# Mutational trials of a minibinder against cytidylate kinase

A phenylalanine, just past a glycine-rich loop, marks the binding site on the target, cytidylate kinase from Peptoniphilaceae. Nearby lie an acidic helix with exposed aliphatic side chains and several arginines. Nothing was measured: all structures and binding effects were computational predictions.

Target sequence: MLGNANVSNDVIYTIDREHGTGAFEIASILGKKLNIEVYDEDIIELKTLESQVDPSNVKKDDTFLQGTVYDLYRENYSYSQEDITSNDAQFLANSKTIRDLAKKGSCIMMGKCTNYVLSTGKIFNVFLTAPEEYRLEKIKNRYKYDNAKAKNEVQKIDARRRNHYQKYTTGQWGYSSDYDITIDVSKFSVQDVANIILRASELKKY

Starting binder, 81 residues: MLERIMSIIERIYDADPSVPQDPRPAIKLGVKAMREIKASKGNKKKIDKVLDKFEAEVKELRKAQKEAKKNGEPDPGTNDD

Co-folded model of the target and the binder:
């Protein structure tokens, strides 16, 4: 084996994260080590939107959509009903994309409640965290932000991720028992974080 | 349509391979474009306008990335997570 074991390993990795942890770099290193694709939030969304623009690529599964709250949201809510209905329909469409990607083989998927959506098979769920001060410093240096702007961005992105996760899973975003491993990335190099994830995934009883 | 979105990004980034090739901000613009294409409901003129606008946005992003590299500044479109 030339440092690539994904042919004999059908593990799906989910990586959720706090903003400012360098999670995409870590996922990219892991993906290179395993010779598998990394699907970040935007790629998942883009693939979902492609299937909505060209329905001939959409696998029809009426059973999956039966009993959804989709019609309930459309008929019963007096708020910005189109926005609410659209968001829930999009979550279900993204969930189908996520499951379809998982059926194609081993990969890494980032965010989008993937640890919740993927409930069967060999799944290794990761949460990446770091102290707020570490994450603020990373964002300040990356974007040349002052302290107030960096704090606003970290808080905004974390809140968006938390609210989305808790709305659709009813769980706590970042709750340690929802993941196979939680890593404080401030204590390790990005290479070492990827190696920890890889080794832990090999040791897990599936 | 995904193929058309990705082809536009690849062509613009491949035109100057000497600058670092992080396409993630361009992919985020691609998500925005695809949402507009979905809203166009198959209207070819609207789709062509969306794709032209998208291409212009990717070119501007690439120009900003090249300027940041020349000045020793962070990639303006890079997402670190």
């Amino acid at each position: 084996m030339l440092g690539n074991a994904n042919v004999s390993n059908d593990v799906i990795y989910t990586i959720d994260r706090e903003h400012g942890t360098g999670a995409f770099e870590i996922a990219s290193i892991l993906g290179k080590k395993l010779n598998i694709e990394v699907y970040d939030e935007d790629i998942i969304e883009l693939k979902t939107l492609e299937s909505q623009v060209d329905p001939s690529n959409v696998k029809k599964d009426d059973t999956f959509l039966q009993g959804t709250v989709y019609d309930l949201y459309r008929e019963n809510y007096s708020y910005s009903q189109e926005d609410i209905t659209s968001n829930d329909a999009q979550f279900l469409a993204n969930s189908k994309t996520i499951r379809d990607l998982a059926k194609k083989g081993s990969c890494i998927m980032m965010g989008k409640c993937t640890n919740y959506v993927l409930s069967t098979g060999k799944i290794f769920n990761v949460f990446l965290t770091a102290p707020e001060e570490y994450r603020l410093e990373k964002i300040k240096n990356r974007y040349k932000y002052d302290n107030a702007k960096a704090k606003n961005e970290v808080q905004k992105i974390d809140a968006r991720r938390r609210n989305h996760y808790q709305k659709y899973t009813t769980g706590q975003w970042g709750y340690s028992s929802d993941y196979d491993i939680t890593i404080d990335v401030s204590k390790f190099s990005v290479q070492d974080v990827a190696n920890i994830i890889l080794r832990a995934s090999e040791l897990k009883k599936y | 349509m995904l193929e058309r979105i990705m082809s536009i990004i690849e062509r613009i980034y491949d035109a100057d391979p000497s600058v670092p090739q992080d396409p993630r901000p361009a992919i985020k613009l691609g998500v925005k474009a695809m949402r507009e294409i979905k809203a166009s409901k198959g209207n070819k003129k609207k789709i062509d306008k969306v794709l032209d606008k998208f291409e212009a946005e990717v070119k501007e992003l690439r120009k900003a990335q090249k300027e940041a590299k020349k000045n020793g500044e962070p990639d303006p479109g890079t997402n670190d997570d």

The binder's second helix lay along target residues Asp42 to Val53, while its C-terminal tail reached target His19, Gly22, Arg142 to Lys144 and Arg161. A script chose the mutations, applying each set to the best design so far, termed the baseline. Mutations always refer to the binder, and because they came in groups, individual explanations are inferences.

## Trial 1

Carrying p.Arg24Gln, p.Ile37Leu and p.Asp80Gly, the binder was predicted to bind far worse than the baseline. Binder Arg24 had rested against target Phe24, Ile37 against target Val53, and tail residue Asp80 against target Arg142, with a backbone hydrogen bond to target Gly22. The variant could not be placed reliably, leaving the cause unresolved.

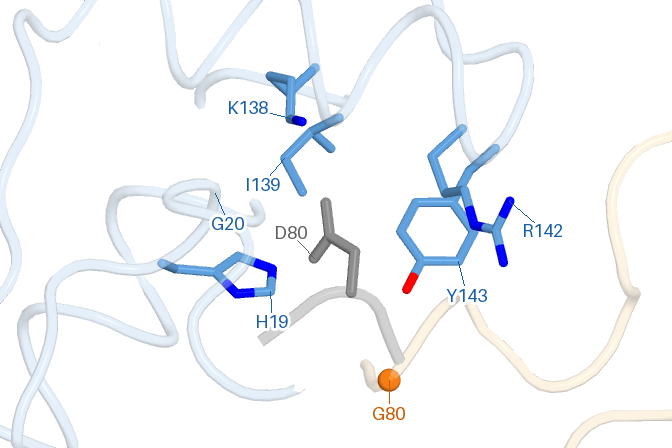
The p.Asp80Gly site near target His19, Gly20 and Arg142, overlaid on the earlier pose, with the old side chain gray, the new orange and the target blue. Dashes in these pictures mark polar contacts in a single prediction; a bond that most other predictions lack is treated as absent in the text.

## Trial 2

For p.Arg35Glu with p.Lys38His, the predicted verdict was a large loss. In the second helix, Arg35 had formed a salt bridge with target Glu45, and Lys38 a hydrogen bond with target Gln52. No dependable pose emerged, but the charge reversal plausibly turned attraction to Glu45 into repulsion.

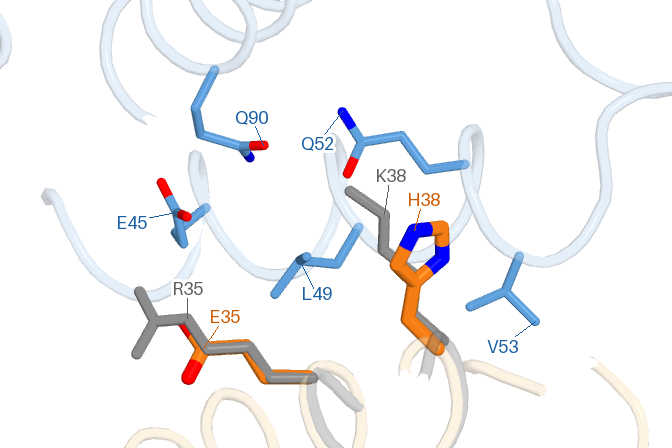
Mutations p.Arg35Glu and p.Lys38His overlaid on the earlier pose, near target Glu45, Leu49 and Gln52.

## Trial 3

The p.Leu2Tyr and p.Lys28Tyr variant showed poorer predicted binding. Leu2, in the first helix, had nestled against target Leu46 and Glu50, while Lys28 had paired with target Asp42. The new pose was uncertain; the tyrosines added bulk and removed a complementary charge.

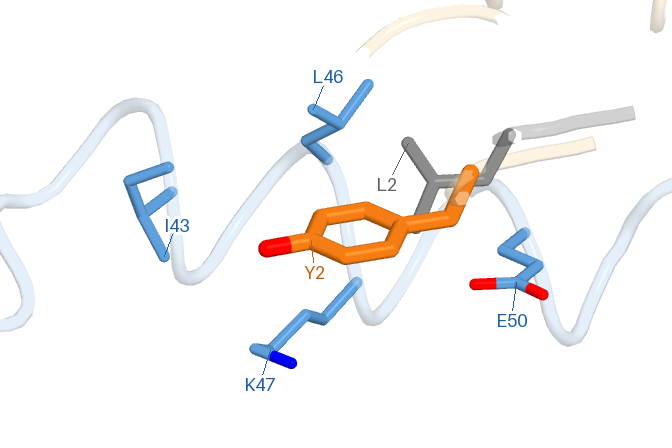
Mutation p.Leu2Tyr beside target Ile43, Leu46, Lys47 and Glu50.

## Trial 4

With p.Ile27Leu and p.Lys38Leu, the binder was predicted to bind better than the baseline. Leu27 kept the contact with target Ile43 and also reached Leu46. Leu38 gave up the hydrogen bond to target Gln52 but lay against both Gln52 and Val53. Broader coverage of the helix's nonpolar face probably helped, and both mutations entered the baseline.

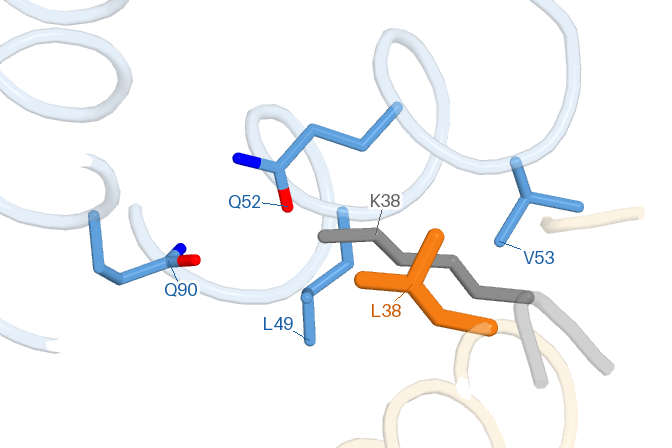
Mutation p.Lys38Leu beside target Leu49, Gln52 and Val53.

## Trial 5

The computed verdict on p.Leu27Gln with p.Met34Trp was a large loss, without a trustworthy pose. Leu27 had covered target Ile43 and Leu46, and Met34 had lain across target Leu49, Glu50 and Val53. Glutamine may have been too polar for the first patch, or tryptophan too bulky for the second.

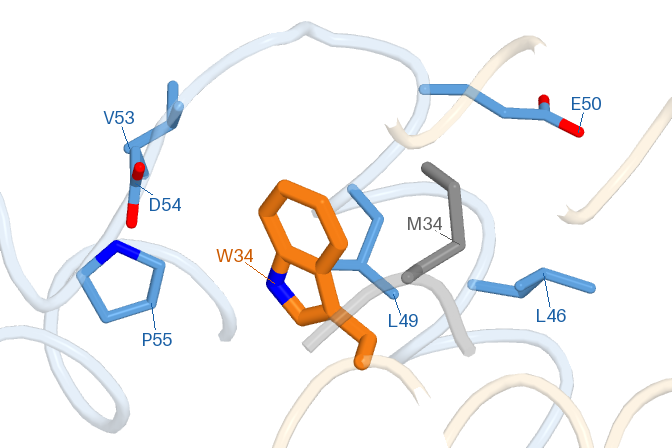
Mutation p.Met34Trp among target Leu46, Leu49, Glu50 and Val53.

## Trial 6

The variant with p.Arg35Asn and p.Pro74Gln showed much poorer modelled binding. Short, neutral asparagine could not reproduce Arg35's salt bridge to target Glu45. Glutamine replaced a rigid tail proline that had leaned on target Arg142 and Lys144. Neither new residue could be positioned with confidence.

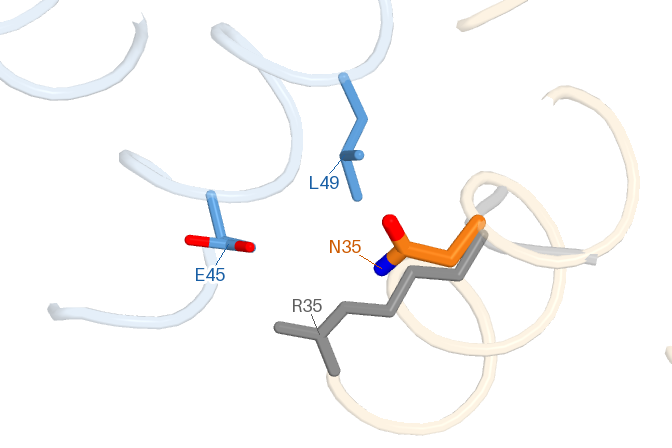
Mutation p.Arg35Asn overlaid on the earlier pose, near target Glu45 and Leu49.

## Trial 7

Bearing p.Val31Trp and p.Met34Phe, the binder was expected to bind far worse. Val31 had fitted against target Asp42, Glu45 and Leu46, one helical turn from Met34. No reliable complex was obtained, possibly because two aromatic rings crowded the closely apposed helices.

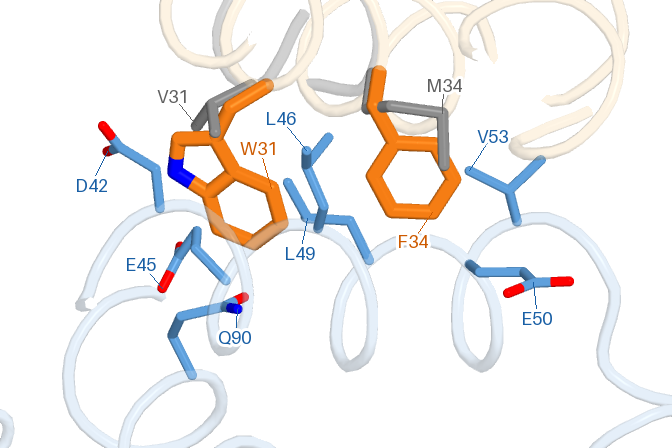
Mutations p.Val31Trp and p.Met34Phe overlaid on the earlier pose, facing target Asp42, Glu45, Leu46 and Leu49.

## Trial 8

For p.Met1Ile with p.Pro74Ala, the prediction was a large loss. N-terminal Met1 had touched target Val53, and Pro74 target Arg142 and Lys144. The variant's placement was uncertain; branching at the first position or a more flexible tail could have contributed.

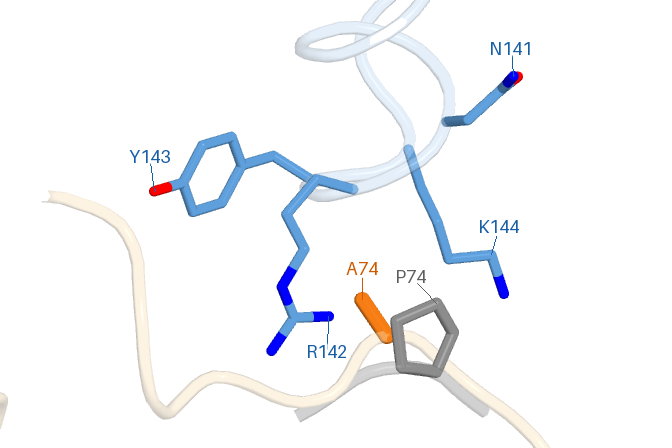
Mutation p.Pro74Ala overlaid on the earlier pose, near target Asn141 to Lys144.

## Trial 9

The p.Glu10Ser and p.Asn79Ser variant showed better predicted binding. Position 10, in the first helix, had no consistent target contact before or after. Ser79 retained the tail's backbone hydrogen bond to target Tyr143, while binder Pro74 lost its contact with target Arg142. These contacts did not explain the gain. Both serines were carried forward.

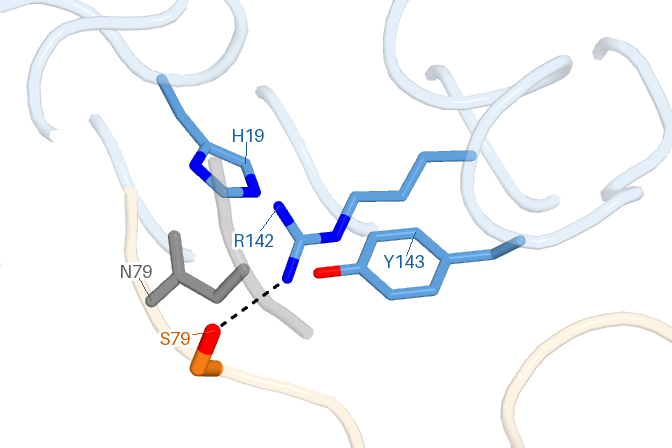
Mutation p.Asn79Ser near target His19, Arg142 and Tyr143.

## Trial 10

Carrying p.Arg35Lys, p.Ile37Lys and p.Asp75Ala, the binder was predicted to bind far worse, and its pose was unresolved. Lysine preserved the charge facing target Glu45 but lacked arginine's reach and branched head. The other lysine put a charge where Ile37 had met nonpolar target Val53. Tail residue Asp75 had only grazed target Tyr143.

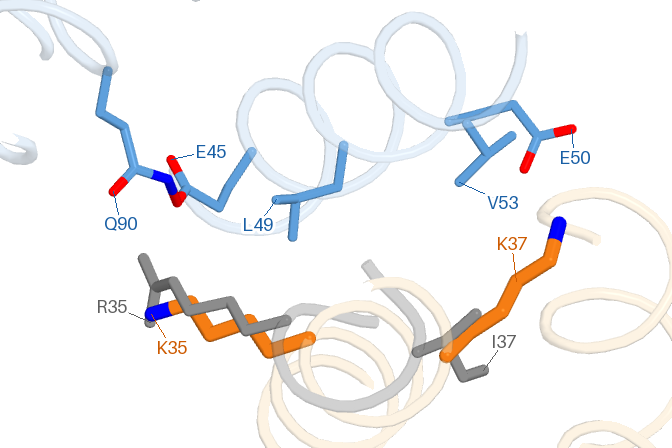
Mutations p.Arg35Lys and p.Ile37Lys near target Glu45, Leu49 and Val53.

## Trial 11

The modelled verdict on p.Met1Leu, p.Asp22Glu and p.Asp80Gly was a large loss. Met1's backbone had hydrogen-bonded to target Glu50, and loop residue Asp22 had paired with target Arg142. Asp80, although close to the like-charged target Glu41, had formed a salt bridge with target Arg160. Glycine removed that charge, but without a credible pose its share of the loss remained unknown.

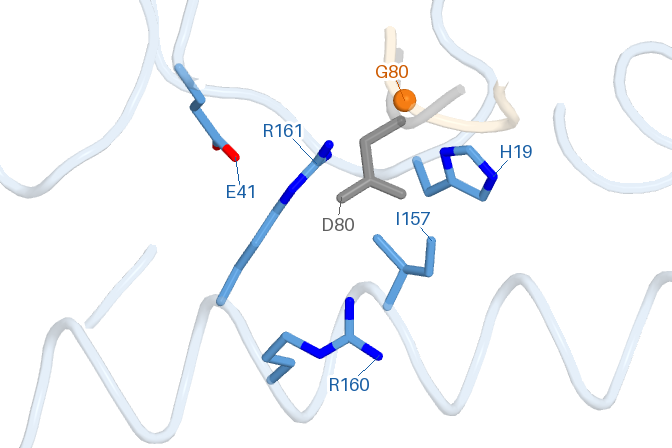
Mutation p.Asp80Gly near target Glu41, Arg160 and Arg161.

## Trial 12

The p.Arg24Gly and p.Leu27Val variant showed much poorer computed binding. Binder Arg24 had covered target Phe24, despite lying near the positively charged target Arg142; glycine made no lasting contact. Val27 touched target Ile43 but no longer Leu46. Added contacts from binder Lys28 to target Asp42 and binder Met34 to target Val53 apparently did not compensate.

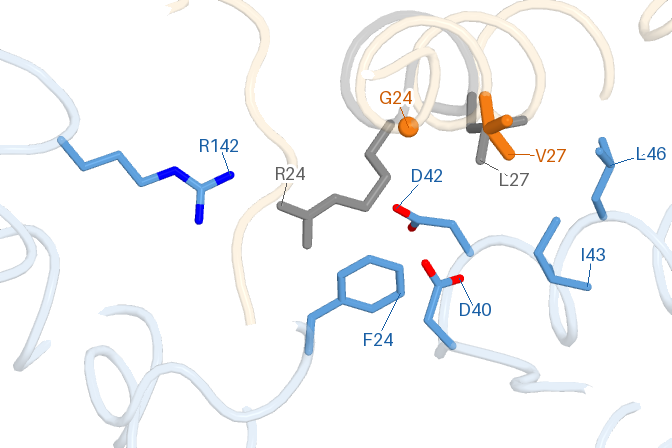
Mutations p.Arg24Gly and p.Leu27Val near target Phe24, Ile43 and Leu46.

## Trial 13

With p.Tyr13Phe, p.Gln21Arg and p.Asp75Ser, the binder was expected to bind better. Positions 13 and 21 made no sustained target contact in either form. Whereas Asp75 had brushed target Tyr143, Ser75 formed a backbone hydrogen bond to target Arg142. Binder Arg24 gained a salt bridge to target Asp40, and binder Asp80 one to target Arg17, though it also approached Asp40's negative charge. The new polar pairings may have driven the gain, and all three mutations joined the baseline.

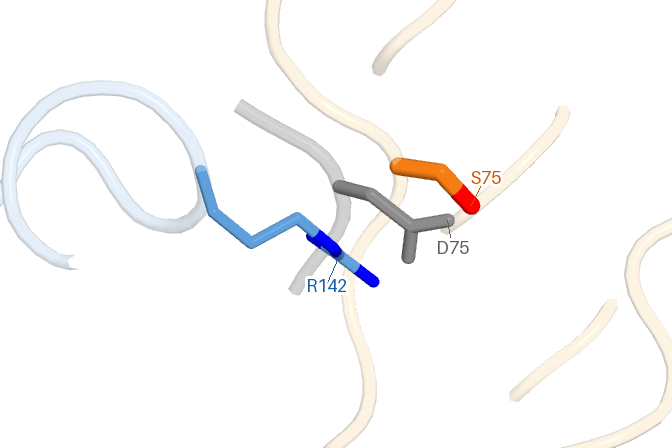
Mutation p.Asp75Ser beside target Arg142.

## Trial 14

For p.Thr78Lys with p.Asp81Asn, the predicted verdict was a loss. Thr78 had scarcely met target Tyr143; Lys78 lay against it, hydrogen-bonded to target Tyr145 and paired with target Glu153. However, terminal Asp81 had bonded to the target backbone from Gly20 to Ala23 and, through its own backbone, to target Arg17 and Arg161. Asn81 merely skimmed target Ala23 and Phe24, and the bridge from binder Arg24 to target Asp40 disappeared. Losing a carboxylate suited to the loop's backbone amides probably outweighed the lysine's additions.

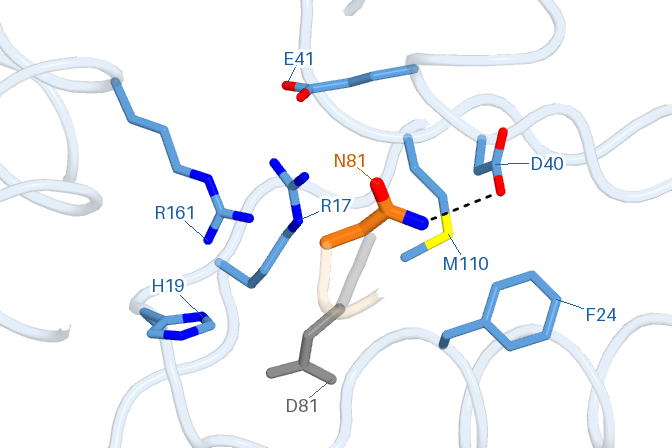
Mutation p.Asp81Asn near target Arg17, His19, Phe24 and Arg161.

## Trial 15

The p.Arg35Ala and p.Pro74Asp variant showed much poorer predicted binding. Ala35 lost the salt bridge to target Glu45 and hardly reached Leu49. Asp74 made only glancing contact with target Asn141, Arg142 and Lys144, so the opposite charge did not replace proline's snug fit. The bridges from binder Arg24 and Asp80 to target Asp40 and Arg17, respectively, also vanished.

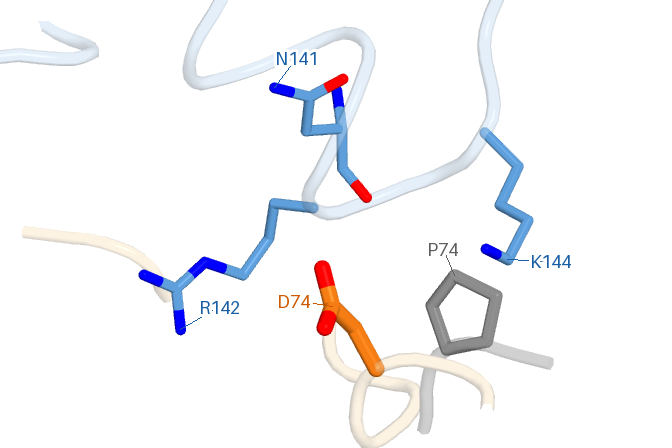
Mutation p.Pro74Asp near target Asn141, Arg142 and Lys144.

## Trial 16

Carrying p.Leu27Glu and p.Gly30Leu, the binder was predicted to bind far worse and had no well-defined pose. Glutamate placed a charge against nonpolar target Ile43 and Leu46, near acidic Asp40 and Asp42. Gly30 had lightly touched target Leu46, and there may have been no room for leucine.

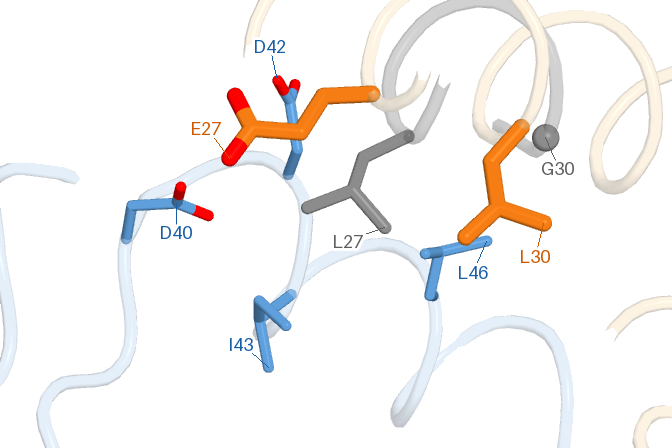
Mutations p.Leu27Glu and p.Gly30Leu overlaid on the earlier pose, near target Asp40, Asp42, Ile43 and Leu46.

## Final design and target preferences

The best design came from trial 13 and combined p.Glu10Ser, p.Tyr13Phe, p.Gln21Arg, p.Ile27Leu, p.Lys38Leu, p.Asp75Ser and p.Asn79Ser. Its interface was confidently modelled, and it was predicted to bind far better than the starting binder.

Final sequence: MLERIMSIISRIFDADPSVPRDPRPALKLGVKAMREILASKGNKKKIDKVLDKFEAEVKELRKAQKEAKKNGEPSPGTSDD

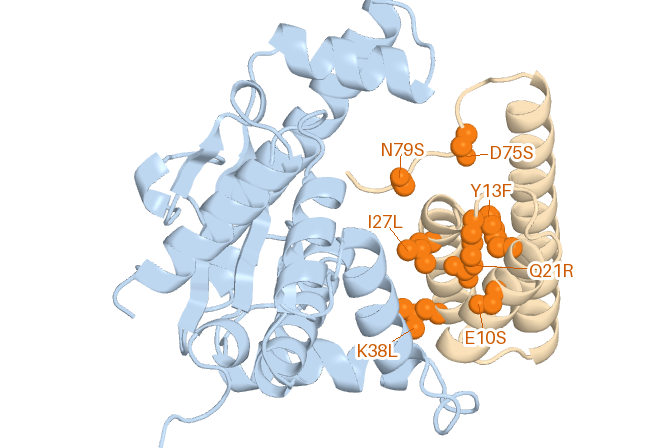
The final complex, with the target pale blue, the binder pale orange and side chains differing from the start as orange spheres.

The predictions favored moderately sized nonpolar side chains along target Ile43, Leu46, Leu49 and Val53, supplied by binder Leu2, Leu27, Val31, Met34, Ile37 and Leu38. They also favored flanking positive charges: binder Arg24 against target Phe24 and Asp40, Lys28 opposite target Asp42, and Arg35 opposite target Glu45. In the tail, the preferred arrangement placed Pro74 against target Arg142 and Lys144, Ser75's backbone beside Arg142, and acidic Asp80 and Asp81 at target Arg17, Arg161 and the glycine-rich loop.

Although no mutation was tested alone, the predictions argued against aromatic bulk at binder positions 2, 28, 31 and 34, polar or smaller residues at 27, replacement of Arg24, Arg35 or Pro74, and removal of either of the last two aspartates.